The target is the S1 motif domain-containing protein from Paramecium.

Target sequence: MFYHIKGLKTKLSIEPNYLDQLKDQKFILEQIVQKLEGKYFDDVGYIIYIAKCMNYNKNLDEQIDALIEEDGTVRVVIKFEAIVFKIQEKEIVDVEVSKCEAQAVFAKLGPIDFIIPRDKLPANFTYSNESYKEEDEEVIKQGTKLRVQVQKTNYKQGKLRAFAHLTGDNLDNICGILSDDLKL

Starting binder: MTLEEAVEQLLELLPKKRKRSSPSNKEIAEELIELVKERYKERGGKSEKKAVQIILFLIKIFSSF

All structures and effects on binding described here are computed, not measured.

## Design 1

What does I28A+R39K do to the starting binder? It ranks far lower, so the start is kept. Originally, binder Ile28 touches target Phe2, while binder Arg39 forms a salt bridge with target Glu37 and hydrogen bonds with target Tyr49 and Ile50. The variant cannot be placed reliably, perhaps because alanine lacks reach and lysine offers fewer hydrogen bonds.

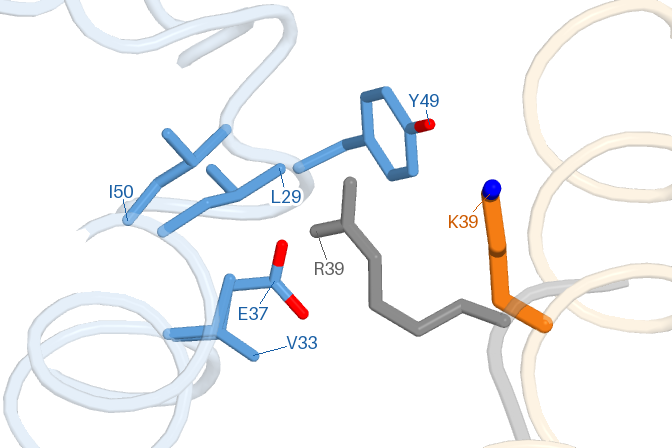
R39K overlaid on the earlier pose near target Glu37, Tyr49 and Ile50, with the old side chain gray, the new orange and target residues blue. The close-ups each come from a single predicted structure, whose polar contacts are dashed; the text goes by what most predictions agree on, which may be fewer bonds.

## Design 2

How does L35M+K50R+F65Q fare? It ranks higher and becomes the best design so far. In the binder's second helix, flexible Met35 reaches beyond target Tyr49 to Ala51 and Ile83. Binder Arg50 gains a salt bridge to target Glu37, and terminal Gln65 trades contact with target Leu109 for a hydrogen bond to the target's Asp94 backbone. Any of these could contribute.

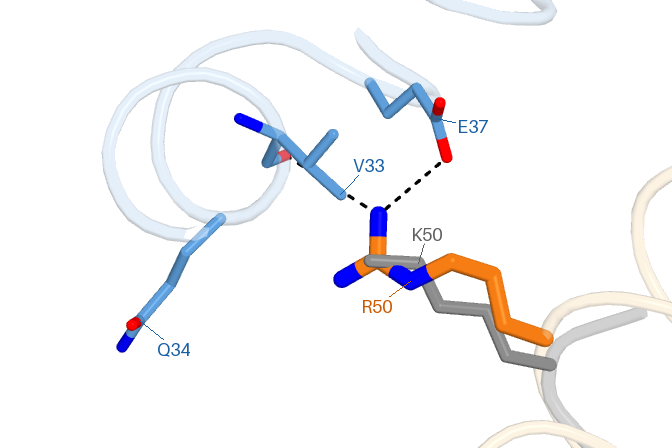
K50R near target Val33, Gln34 and Glu37, with the old binder overlaid on the new pose.

## Design 3

Does R50S+Q65Y build on this? No, predicted affinity is much lower. Binder Ser50, short and uncharged, loses the salt bridge to target Glu37. Binder Tyr65 still touches target Met1 but no longer bonds to Asp94. Both polar links may matter.

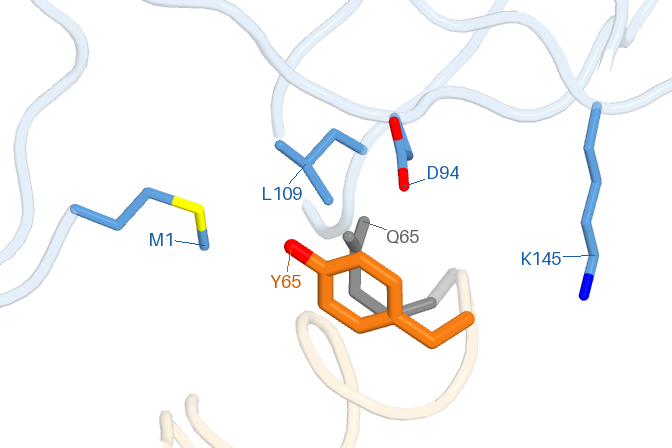
Q65Y near target Met1 and Asp94, with the old binder overlaid on the new pose.

## Design 4

What if design 2 receives R18G+S64Q? The pair is predicted to be beneficial and is carried forward. In the binder's third helix, Ser64 only grazes the target, whereas the longer Gln64 touches target Leu109 and hydrogen-bonds to the backbone of Lys108 and Gly110. Binder loop position 18 has no lasting contact either way, making Gln64 the likelier contributor.

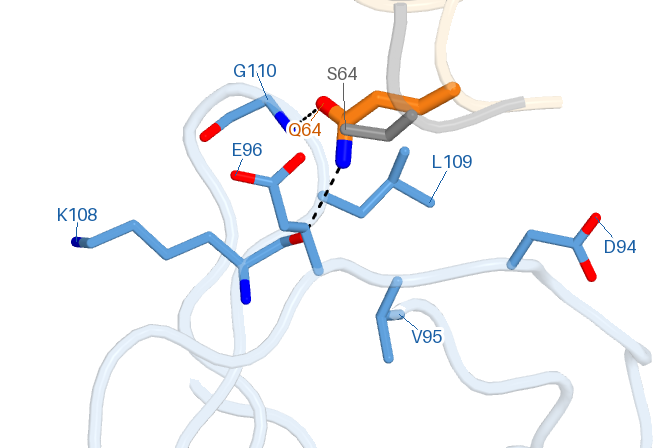
S64Q beside target Lys108, Leu109 and Gly110.

## Design 5

Where does R39K+F57M rank? Far lower than design 4, with no dependable binding arrangement. The replacements remove binder Arg39, which bonds to target Tyr49 and the Ile50 and Ala51 backbone, and binder Phe57, which nestles among target Tyr46, Ile48, Phe85 and Pro111. Preserving charge and hydrophobicity is apparently not enough.

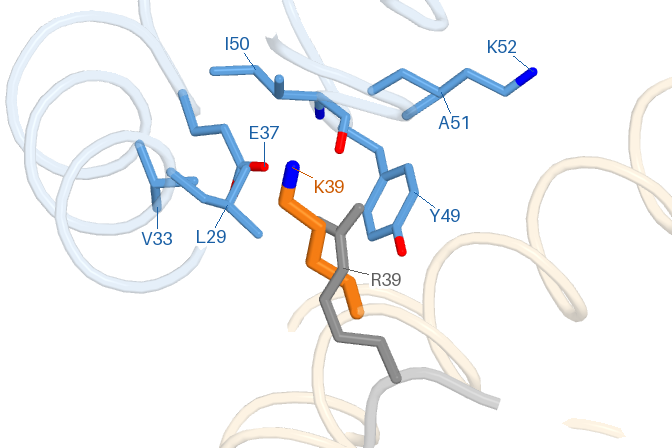
R39K overlaid on the earlier pose near target Tyr49, Ile50 and Ala51.

## Design 6

What follows from R39K+R50K+F57K? It is predicted to be very harmful, and its placement is uncertain. Lysine keeps the charge of binder Arg39 and Arg50 but not their branched hydrogen-bonding groups. Replacing binder Phe57 would also bring charge into a hydrophobic target patch, probably at a cost.

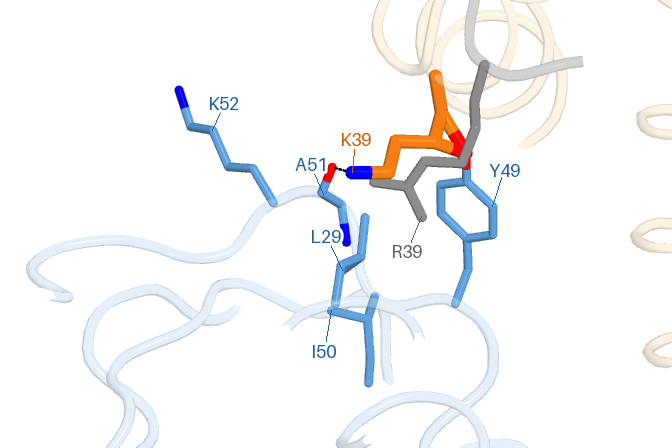
R39K beside target Leu29, Tyr49 and Ala51.

## Design 7

How does K19Y+E31N+R39Y compare with the best design so far? It ranks much lower. Beforehand, binder Lys19 has no stable contact, while binder Glu31 hydrogen-bonds to target His4. Tyrosine probably cannot reproduce the backbone bonds made by binder Arg39, but the model is too uncertain to show new contacts.

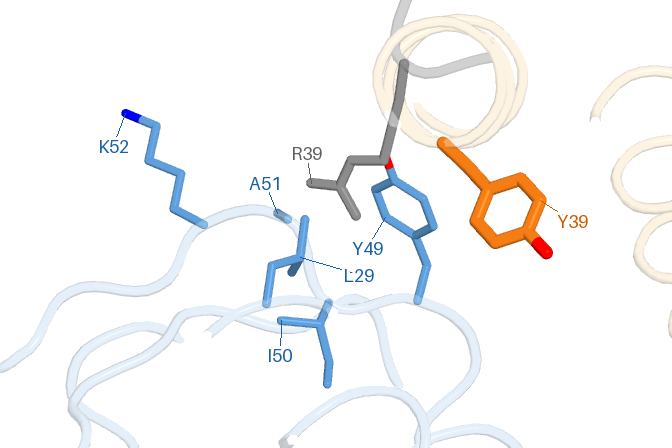
R39Y overlaid on the earlier pose near target Tyr49, Ile50 and Ala51.

## Design 8

What is the effect of K19E+L32V? Predicted affinity is lower. Binder Leu32 spans target Tyr49 and Ile83, but the shorter valine reaches only Ile83, and binder position 19 stays off the interface. Salt bridges gained elsewhere, to target Glu30 and Glu37, apparently do not compensate.

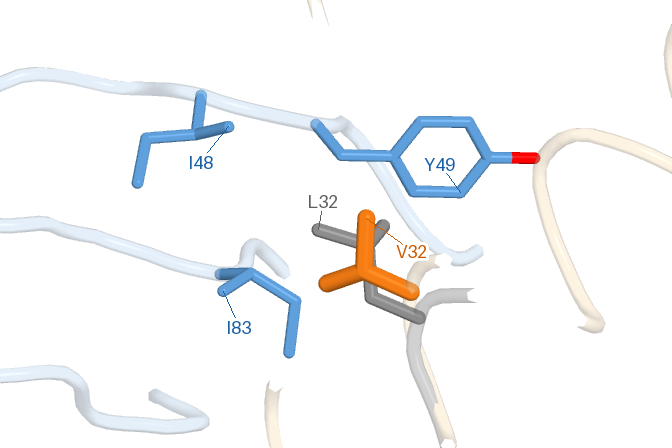
L32V beside target Ile48, Tyr49 and Ile83.

## Design 9

Does R50L+F57L help? It is predicted to destabilize the complex greatly, and no trustworthy arrangement emerges. Leucine cannot form the salt bridge from binder Arg50 to target Glu37, and may cover the target's Tyr46 and Phe85 patch less fully than binder Phe57 does.

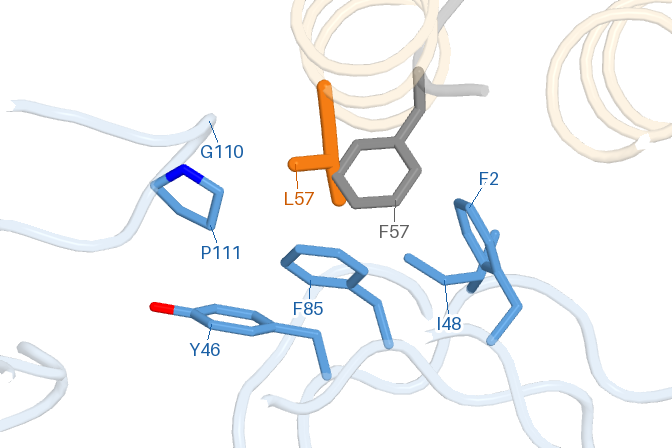
F57L beside target Tyr46, Ile48, Phe85 and Pro111.

## Design 10

What about E31I+F57M+Q65N? This set is predicted to be strongly deleterious. Binder Ile31 lacks a polar side chain for target His4, binder Met57 lacks the aromatic ring, and binder Asn65 may fall short of target Asp94. These explanations are inferences, since the variant has no reliable placement.

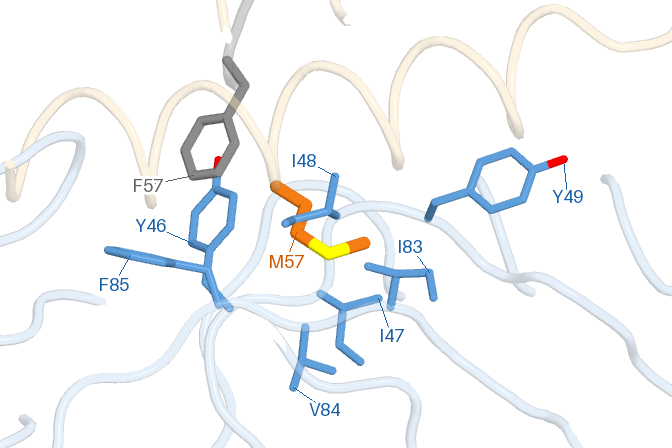
F57M overlaid on the earlier pose near target Tyr46, Ile48 and Phe85.

## Design 11

How does design 4 respond to S22K+N25D+L58M? Predicted affinity is higher, and all three replacements are kept. Binder Asn25 hydrogen-bonds to the backbone of target Phe2, while Asp25 engages Met1 too, plausibly because a carboxylate suits the donors at the chain's start. Binder Met58 retains leucine's contact with target Phe2, and binder position 22 remains unengaged.

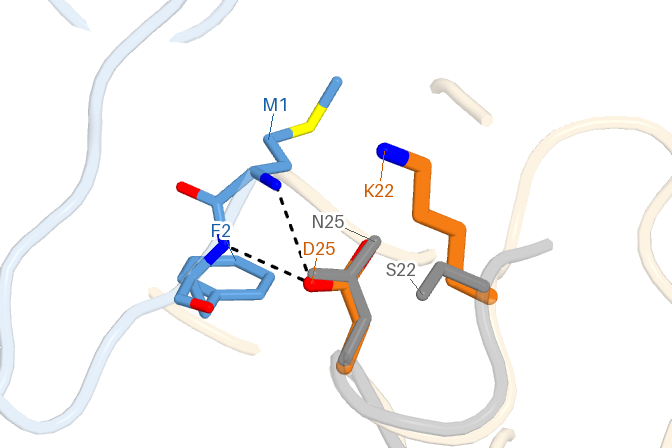
N25D and S22K, with target Met1 and Phe2.

## Design 12

Is K17M+M35F+R50Q an improvement? No, it ranks lower than design 11. Binder Phe35 keeps methionine's partners and adds target His4, but neutral binder Gln50 loses the salt bridge to target Glu37. Binder Asp25 also releases target Met1, and binder position 17 loses a faint contact with target Leu184. The losses may outweigh the added packing.

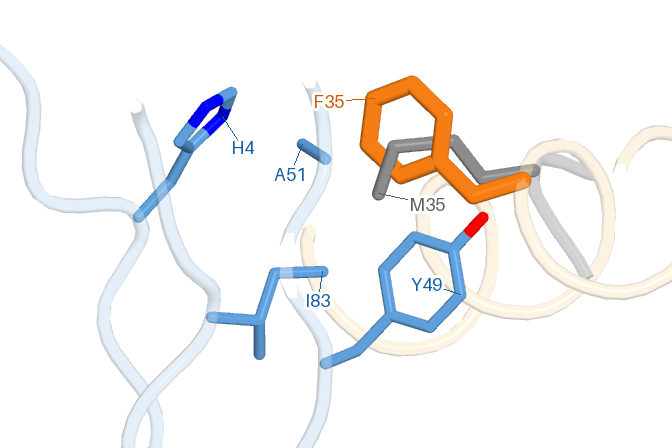
M35F beside target His4, Tyr49, Ala51 and Ile83.

## Design 13

What happens with M35L+R39V? The pair is predicted to be harmful. Both smaller binder side chains still touch target Tyr49, but the hydrogen bonds from these positions vanish, along with their contacts to target Leu29, Ala51 and Ile83. Touching Tyr49 alone seems a poor substitute.

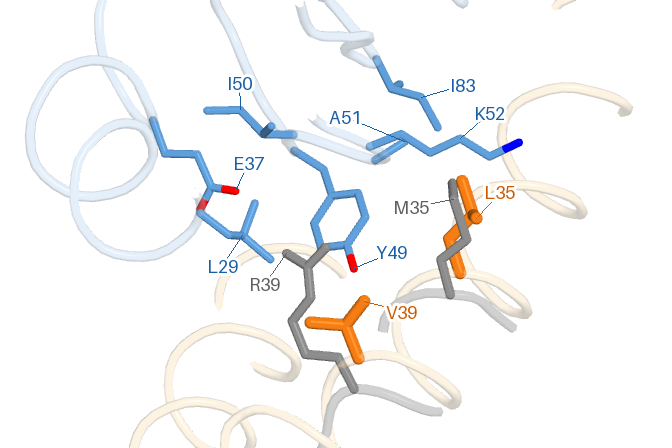
R39V and M35L beside target Leu29, Tyr49, Ala51 and Ile83.

## Design 14

Does S21I+E42Q+L56Q make a difference? Yes, it ranks lower. None of these binder positions holds a lasting target contact before or after, so direct contacts do not explain the result. The binder does shift, and its Asp25 loses hold of target Met1.

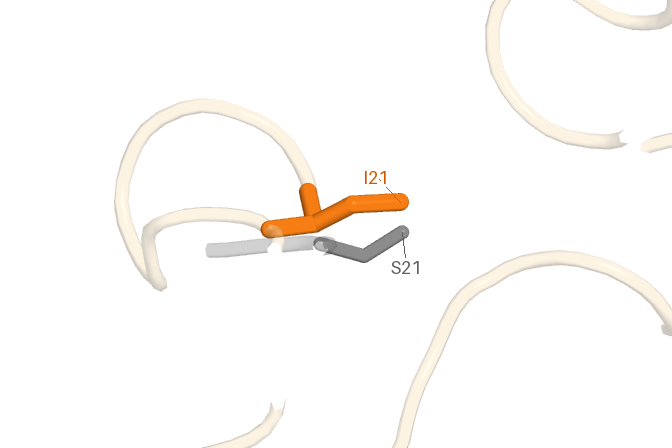
S21I, with no target residue close enough to draw.

## Design 15

How does R20L+L32F+V36T perform? It is predicted to destabilize the complex. Binder Leu20 removes a like charge near target Arg147, but also the contact with it. Binder Phe32 adds target Ile83, while the more polar binder Thr36 leaves target Tyr49 and binder Met35 loses its backbone bond there. A looser fit around Tyr49 may be responsible.

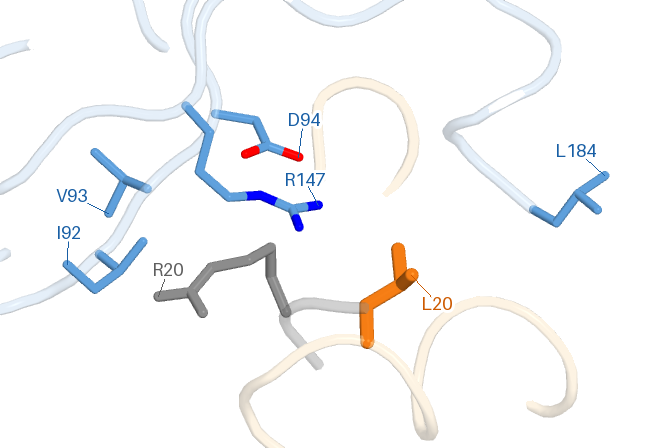
R20L near target Asp94, Arg147 and Leu184.

## Design 16

Where does R20E+L32M+I61A stand? It ranks far lower, with no credible docked structure. Binder Glu20 could in principle attract target Arg147, and binder Met32 stays hydrophobic. Trimming binder Ile61 to alanine, however, probably leaves a gap against target Phe2, Phe85 and Leu109.

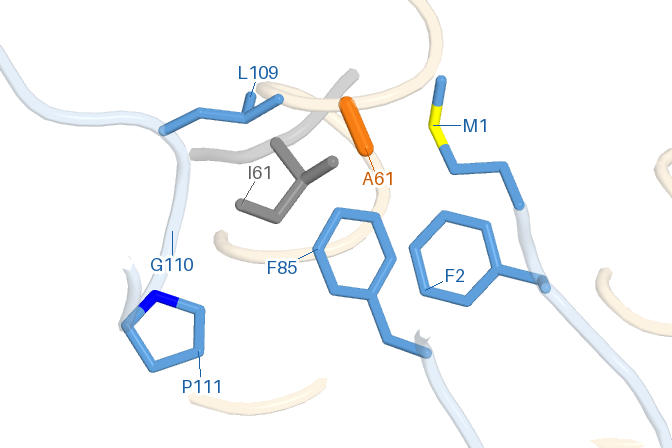
I61A beside target Phe2, Phe85 and Leu109.

## Design 17

What does D25S+L32V+I61Y bring? Much lower predicted affinity. Binder Ser25 loses the bonds to target Met1 and Phe2, and binder Val32 touches target Ile83 instead of Tyr49. Binder Tyr61 keeps isoleucine's partners, so the contacts do not reveal whether its bulk adds to the penalty.

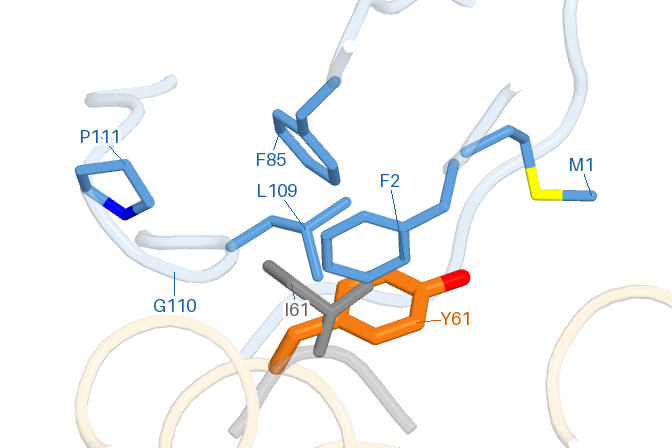
I61Y beside target Phe2, Phe85 and Leu109.

## What the predictions favor

Design 11 is the overall best and ranks far higher than the start. It carries R18G+S22K+N25D+L35M+K50R+L58M+S64Q+F65Q, and its interface is modelled with confidence.

Final binder: MTLEEAVEQLLELLPKKGKRSKPSDKEIAEELIEMVKERYKERGGKSEKRAVQIILFMIKIFSQQ

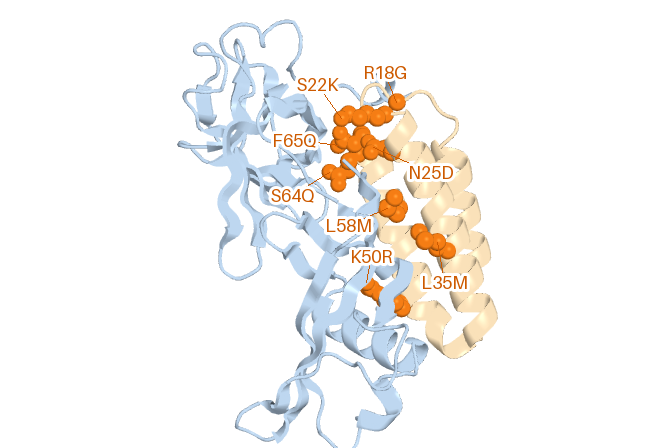
The final complex, with the target pale blue, the binder pale orange and side chains that differ from the start as orange spheres.

Because replacements always come in groups, individual preferences are inferred. The predictions favor two binder helices laying hydrophobic side chains across the target's strands. Binder Leu32, Met35, Val36 and Ile54 surround target Tyr49. Aromatic Phe57 and branched Ile61 of the binder cover the patch around target Phe85, while binder Ile28, Met58 and Phe62 meet target Phe2.

Around this core, they favor polar binder side chains that reach the target's backbone: Asp25 to Met1 and Phe2, Arg39 to Ile50 and Ala51, Gln64 to Lys108 and Gly110, and Gln65 to Asp94. Binder Arg50 supplies a positive partner for target Glu37, and binder Glu31 bonds to target His4.

They disfavor binders that replace Arg39, even with lysine, lose the ring at 57, neutralize position 50, or shorten the side chains at 25, 32 or 61.